Client: A loop tryptophan stands out at this site, touched by several binder residues. The target is the Activator of Hsp90 ATPase homologue 1/2-like C-terminal domain-containing protein from an unclassified Microgenomates group organism.

Target: MKKTINYAVVIRVPIDKVWEALVDGKVIEQWGAGPAKMEARAGVDFSFWGGDIYGTNLSVKPMKELVQAWLTKGWKEPSRVVFRLEALKKGTRVRLSHSRLPEDEYEEIKKGWNHYFFEPMKVFLEEKYNQVEVEYH

Starting 77-residue minibinder: MRLSERTRNAYEAVKRVAKALLSGEEPDFTEEERAIFEKGARKLGFESLEEARRWLRGASPPLSSRIGQLASRALED

The two are predicted to dock like this:
Amino acid sequence: MKKTINYAVVIRVPIDKVWEALVDGKVIEQWGAGPAKMEARAGVDFSFWGGDIYGTNLSVKPMKELVQAWLTKGWKEPSRVVFRLEALKKGTRVRLSHSRLPEDEYEEIKKGWNHYFFEPMKVFLEEKYNQVEVEYH
Amino acid sequence: MRLSERTRNAYEAVKRVAKALLSGEEPDFTEEERAIFEKGARKLGFESLEEARRWLRGASPPLSSRIGQLASRALED
């Protein structure tokens, strides 16, 4: 039976920087998902972590939505990943939908999204672009 | 997402070696883990472990990003 992961994170940097971190292969390598091949264009193949994750970009709406077909070793059919971005007053909300997952891989894939993808990307972006907010305590 | 054992091992090896280099604590990494770190460091252009250590102590980019870059380069052919 297939499962869907839904996840949301707020990254306290402008939406254009979050978009770059999702679609620019050099930036993807900077936050730790390399070796990467990625172009923000529908129909173009991508890969992350040297091919551990690979697939095809299905739809690209700059700073709004990225839809991808995702594959990993042993899968006969792709899963579907949707990133949706929303500009906030102080940051960007990223919503992830990762569907068509094998049921027995759901928990591992869910943990991997946080540990290898969103946590590193958020830390990287916020340390690079979000200056010290010492007055908020 | 499901990463290969090779990728997970590279990330953890680099993280473990980097922590030991920065803390000065007793090493808790194997010769294999050290070799993975050194490969990543060579691919980034460092000529010695001490040069890589100095870079790891820098303020920018974040340490987690530098660990990720080392691990990524260690995975290159």

How do they meet?

Consultant: None of these binders has been made or assayed, so structures and outcomes alike are computed. That tryptophan is target W49, and the binder's M1, L3 and T7 gather around it. The binder's fourth helix runs past target Q30, G34, P35 and F124. Each candidate is built on the best design so far, the working design, and judged against it.

Client: Binder T7, in the first helix, rests against target W49 and hydrogen-bonds to D52. How does T7Y compare with the starting design in affinity?

Consultant: It is predicted to fall short, so T7 stays. No reliable bound arrangement emerges, but a tyrosine ring is probably too bulky to take over threonine's short-range hydrogen bond.

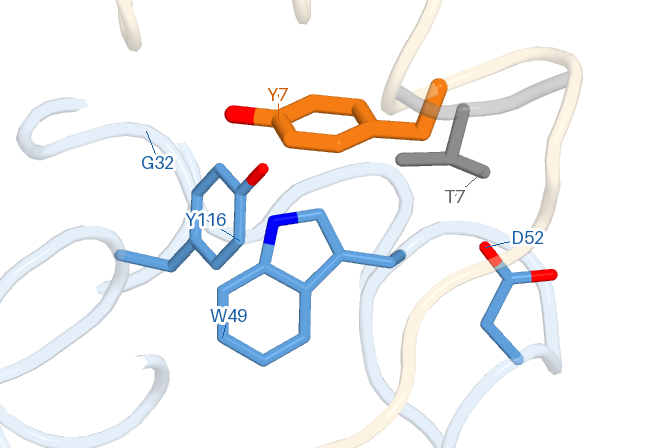
T7Y near target G32, W49, D52 and Y116, with the old side chain gray, the new one orange and target residues blue. Throughout, dashed lines are the polar contacts of just the one model drawn; the text follows the consensus of the predictions, so the two can differ.

Client: L3, in the binder's opening loop, touches target W49 and Y116. Will L3A let the binder engage more strongly?

Consultant: No, less strongly by prediction, and L3 is kept. The candidate's placement is uncertain. Alanine presumably lacks the reach to bridge the two aromatic rings.

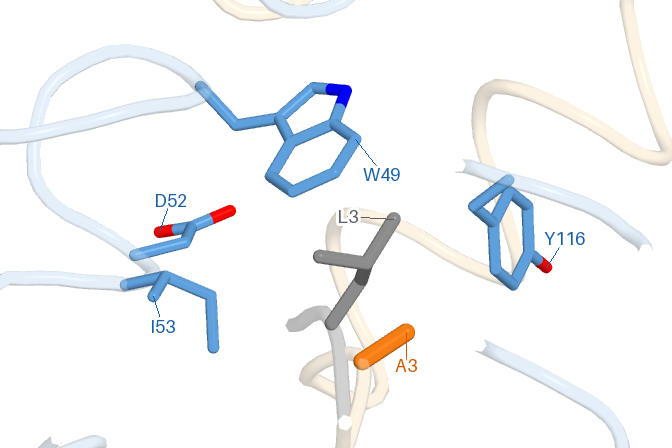
L3A with target W49, D52, I53 and Y116.

Client: Binder S65, in the fourth helix, hydrogen-bonds to the backbone of target Q30 and touches F124. Explain what S65L does to binding.

Consultant: It greatly enhances predicted binding and enters the working design. Leucine gives up the hydrogen bond and settles against target P120, V123 and F124, a nonpolar helical patch that likely suits it better than serine. Elsewhere, binder Y11 gains a hydrogen bond to target W49, and binder P61 meets target E127.

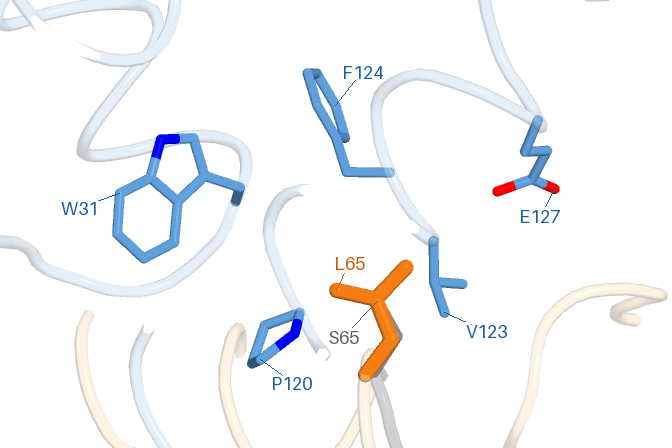
S65L with target W31, P120, V123, F124 and E127, the old binder overlaid on the new pose.

Client: Binder M1 sits among target W49, W70, G112, W113 and F117. Binder R2 forms a salt bridge with target E105 and hydrogen bonds with T72 and K73. In the binder's closing loop, E76 touches target P35 near E29. How does combining M1F, R2E and E76W compare with the working design?

Consultant: It far outperforms it in the predictions, and all three mutations carry forward. F1 occupies the same aromatic pocket, adding target I53, Y116 and a backbone hydrogen bond to E108. E2 loses arginine's bonds and only grazes the target. W76 lies across target E29, G34 and P35. Fuller packing and relief of charge repulsion are plausible reasons, but this candidate alone cannot apportion the credit.

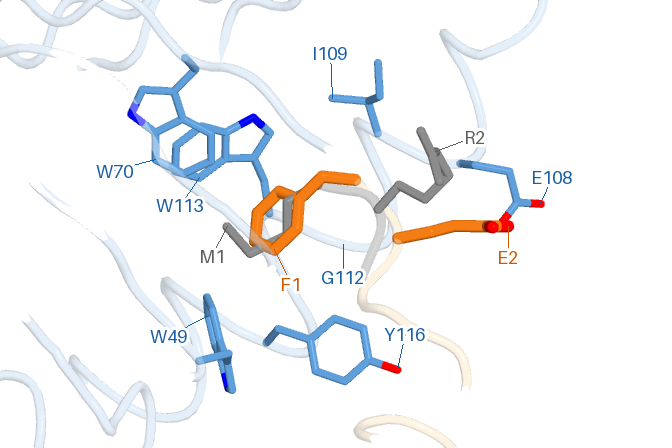
M1F and R2E with target W49, W70, E108, I109, G112, W113 and Y116.

Client: Back to binder L3, against target W49 and Y116. Will L3I make the binder hold more strongly?

Consultant: No, it is predicted to hold far less strongly, so leucine remains. Isoleucine reaches both rings, but binder F1 loses its backbone bond to target E108 and its packing against I109. Branching close to the backbone may shift the loop that seats F1.

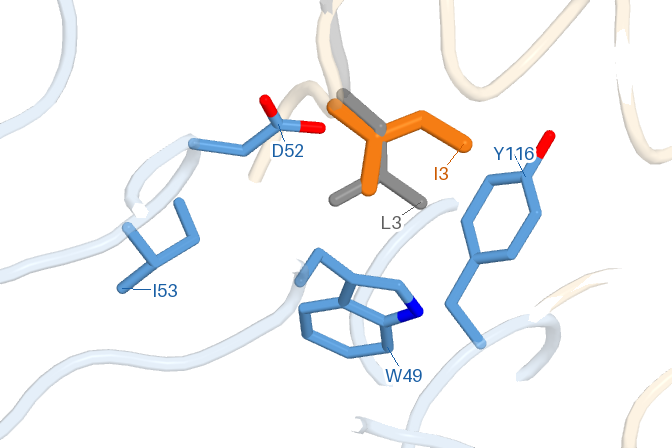
L3I beside target W49, D52, I53 and Y116.

Client: S4, in the same binder loop, hydrogen-bonds to target D52 through both backbone and side chain. What does S4Y do to binding?

Consultant: It severely impairs predicted binding and is dropped. There is no trustworthy pose to inspect. Serine's short hydroxyl probably lets side chain and backbone grip the aspartate together, which tyrosine's distant hydroxyl could not do.

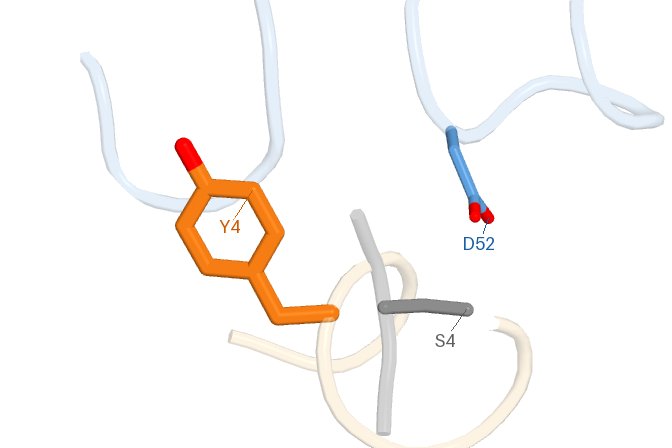
S4Y near target D52, the candidate overlaid on the earlier design's pose.

Client: Binder P61, in the loop before the fourth helix, leans on target E127. How does P61L compare in affinity?

Consultant: Its computed affinity falls short of the working design's, so proline stays. Leucine keeps target E127 and adds V123, so the contacts do not explain the loss. Proline's rigidity may help shape the loop.

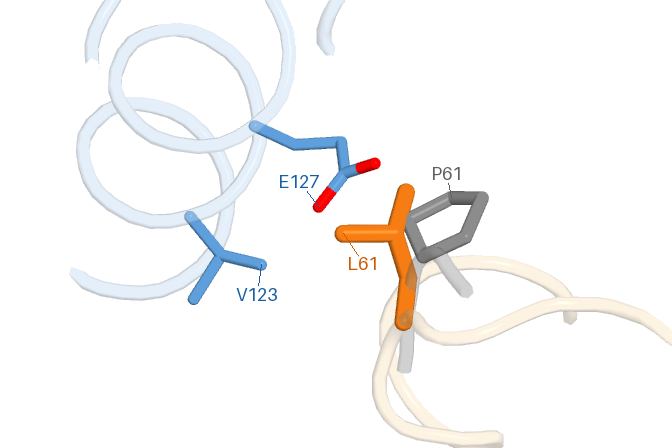
P61L with target V123 and E127.

Client: Binder E2 skims target I53, T72 and E108. Binder L75, in the fourth helix, touches target P35 and W49, while its neighbour W76 covers target E29, G34 and P35. Will E2D, L75Q and W76H together strengthen engagement?

Consultant: No, it is expected to be far weaker, and none is kept. The binder cannot be placed with confidence. Putting polar side chains where two hydrophobic ones cover target P35 may be costly, though no single mutation can be blamed.

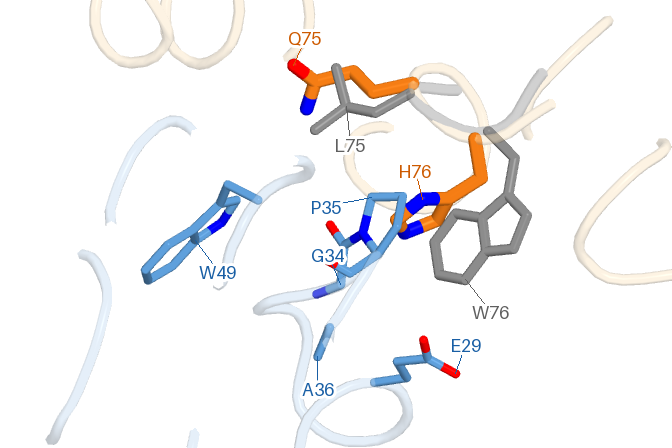
W76H and L75Q with target E29, G34, P35, A36 and W49, the candidate overlaid on the earlier design's pose.

Client: Binder E2 still makes only glancing contact with target I53, T72 and E108. Explain the effect of E2F on binding.

Consultant: It impairs modelled binding, so E2 remains. The ring reaches target I53, W70, T72, W75, H98 and I109, and binder R8 gains a salt bridge to target E108. However, binder F1 loses its backbone bond to target I109. The extra packing may come at the expense of its neighbour's seating.

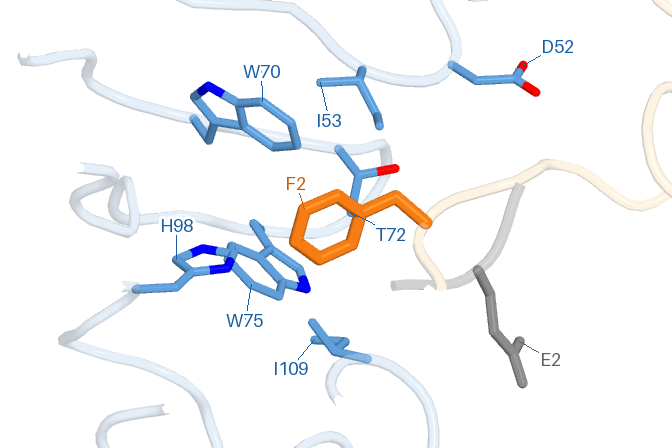
E2F among target I53, W70, T72, W75, H98 and I109.

Client: Binder Q69, in the fourth helix, hydrogen-bonds to the backbone of target Q30. How does Q69Y measure up to the working design?

Consultant: It falls far short in predicted affinity and is set aside. Tyrosine loses that bond and merely brushes target P120, V123 and F124. Binder Y11 and L75 also lose interactions with target W49, suggesting that the larger ring disturbs how the binder sits.

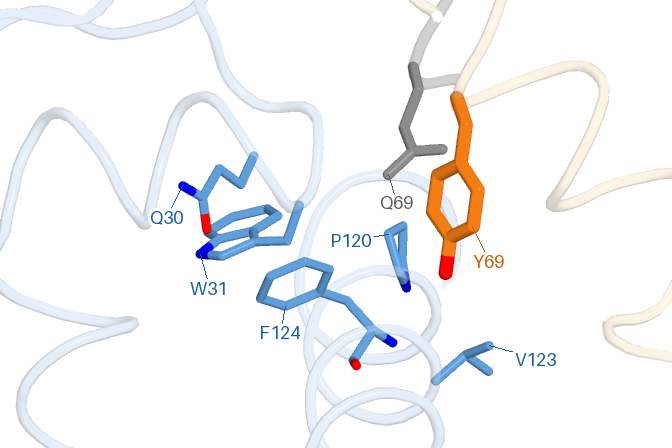
Q69Y with target Q30, W31, P120, V123 and F124.

Client: Binder F1 fills the target's aromatic pocket and bonds to the backbone of target E108 and I109. Will F1L let it engage more strongly?

Consultant: No, about as strongly in the predictions, and F1 is retained. Leucine keeps target W49, W70, G112, W113, Y116 and F117, plus the backbone bond to I109. The pocket apparently accepts a sizeable hydrophobic side chain with or without a ring.

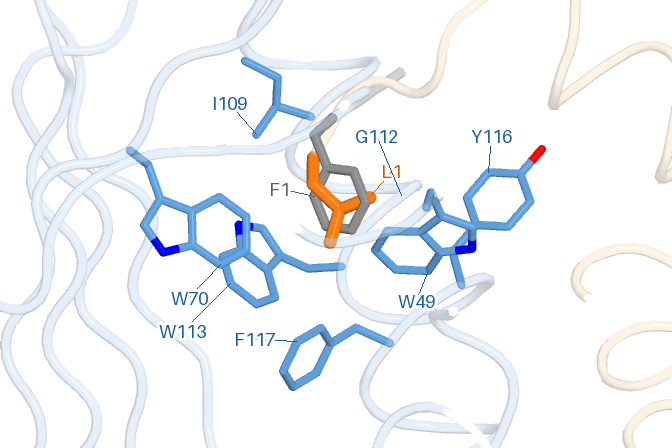
F1L among target W49, W70, I109, G112, W113, Y116 and F117.

Client: Binder W76 lies over target E29, G34 and P35. Explain what the reversion W76E does to binding.

Consultant: It sharply impairs computed binding, so tryptophan stays. Glutamate still touches target P35 but covers less surface and puts a negative charge near E29. Both effects probably hurt. This mutation isolates position 76 and supports a contribution from tryptophan to the earlier combined gain.

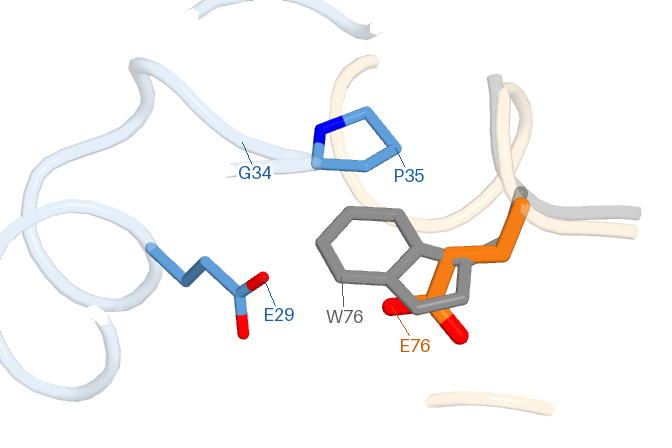
W76E beside target E29, G34 and P35.

Client: Binder L65 sits against target P120, V123 and F124. How does the L65H candidate compare in affinity?

Consultant: It is predicted to fall far below the working design, which keeps leucine. Histidine touches the same residues, so the difference likely lies in chemistry. Like the original serine, it brings polar atoms to a patch whose side chains offer no hydrogen-bond partners.

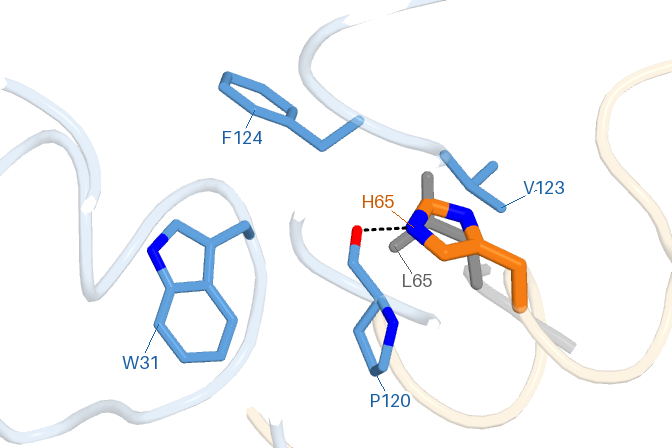
L65H with target W31, P120, V123 and F124.

Client: Binder T7 still contacts target W49 and hydrogen-bonds to D52. Will T7A give a stronger hold?

Consultant: No, the modelled hold is much weaker, and T7 is kept. Alanine loses both interactions and scarcely reaches target D52. Taken with T7Y, this suggests the position needs threonine's combination of compact bulk and a hydroxyl close to the backbone.

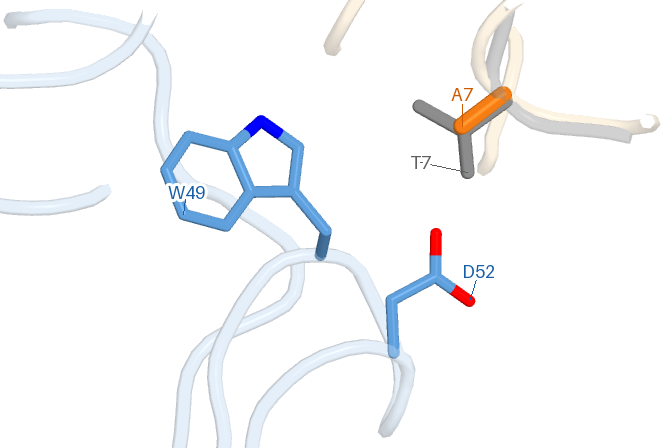
T7A beside target W49 and D52.

Client: Binder Y11, in the first helix, hydrogen-bonds to target W49 and rests on Y116. What does Y11F do to binding?

Consultant: It greatly impairs predicted binding, so tyrosine remains. Phenylalanine makes only faint contact with target G32 and W49. Since only the hydroxyl is removed, its hydrogen bond probably also holds the ring in place against target Y116.

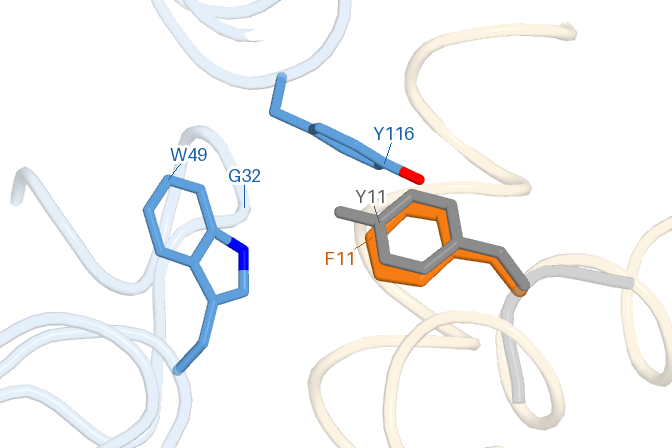
Y11F with target G32, W49 and Y116.

Client: Binder S72, in the fourth helix, lies against target G32. Where does S72E stand against the working design?

Consultant: Far behind in expected affinity, so serine stays. Glutamate touches target G32 and G34 and bonds to the G34 backbone, but binder L75 loses contact with target P35 and W49. A long, charged side chain may prop the helix away from this glycine-rich loop.

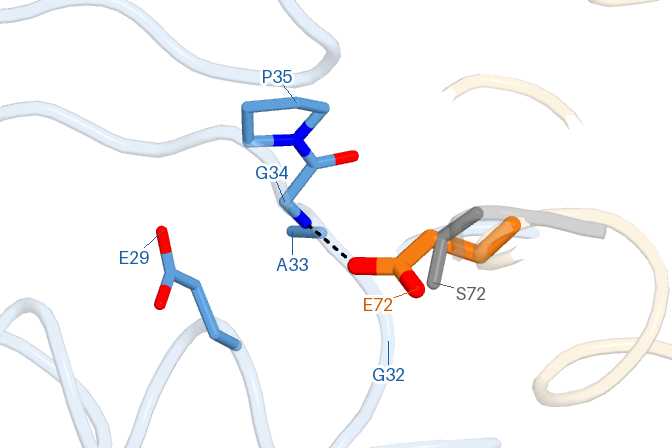
S72E near target E29, G32, A33, G34 and P35.

Client: Binder S60, in the loop before the fourth helix, just grazes target E127. Will S60K let the binder engage more strongly?

Consultant: Yes, more strongly by prediction, and it joins the working design. Lysine itself makes no persistent target contact, so the cause is unclear. Binder Y11 gains a hydrogen bond to the target G32 backbone, binder S64 gains one to target E119, and binder L65 reaches target W31, while binder P61 leaves target E127. The loop may resettle, or the positive charge may complement the target's glutamates from a distance.

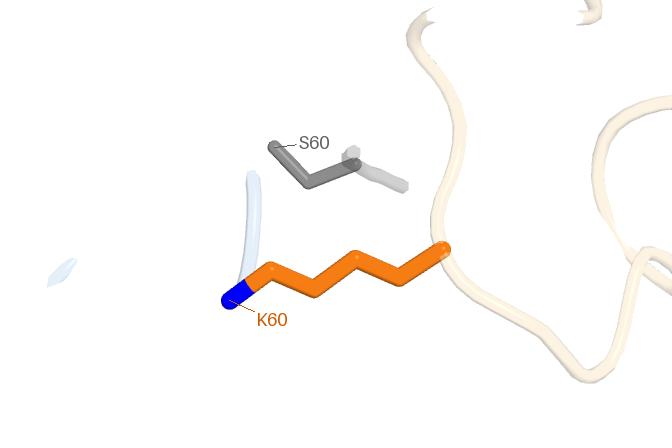
S60K, with the old binder overlaid on the new pose and no target residue close enough to draw.

Client: Which design is best overall?

Consultant: The one carrying M1F, R2E, S60K, S65L and E76W. It is predicted to bind far better than the starting design, and its interface is modelled with confidence.

Final sequence: FELSERTRNAYEAVKRVAKALLSGEEPDFTEEERAIFEKGARKLGFESLEEARRWLRGAKPPLSLRIGQLASRALWD

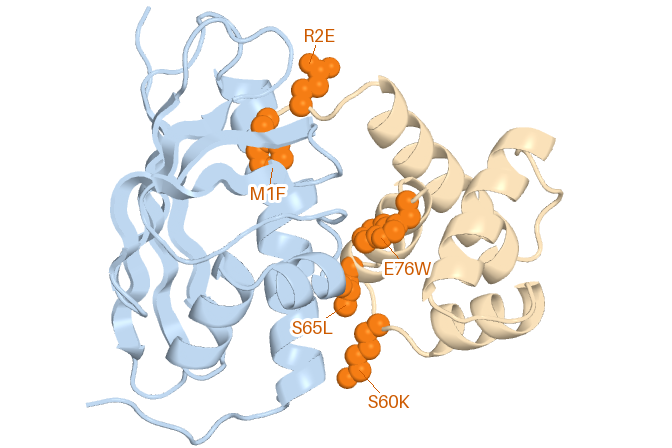
The whole final complex, with the target pale blue, the binder pale orange and side chains that differ from the start as orange spheres.

Client: So what does this target want from a binder?

Consultant: At the binder's beginning, the predictions favor a sizeable hydrophobic residue at position 1, either phenylalanine or leucine, with its backbone bonded to the target helix at I109. Around target W49 they favor leucine at binder position 3 and tyrosine at 11, with the small hydroxyl residues S4 and T7 holding target D52.

Along and beyond the binder's fourth helix, they favor leucine at 65 for the nonpolar patch, glutamine at 69 for the target Q30 backbone, a small serine at 72 and tryptophan at 76 over target P35. Binder L75 appears to support that packing, though it is never changed alone. In the loop before that helix, lysine at 60 and proline at 61 are preferred, perhaps indirectly.

They disfavor tyrosine at binder positions 4, 7 and 69, alanine at 3 or 7, phenylalanine at 2, polar residues at 65 and glutamate at 72 or 76. Even the conservative L3I and Y11F carry large predicted costs, and added contacts seem not to help when they unseat a neighbouring anchor.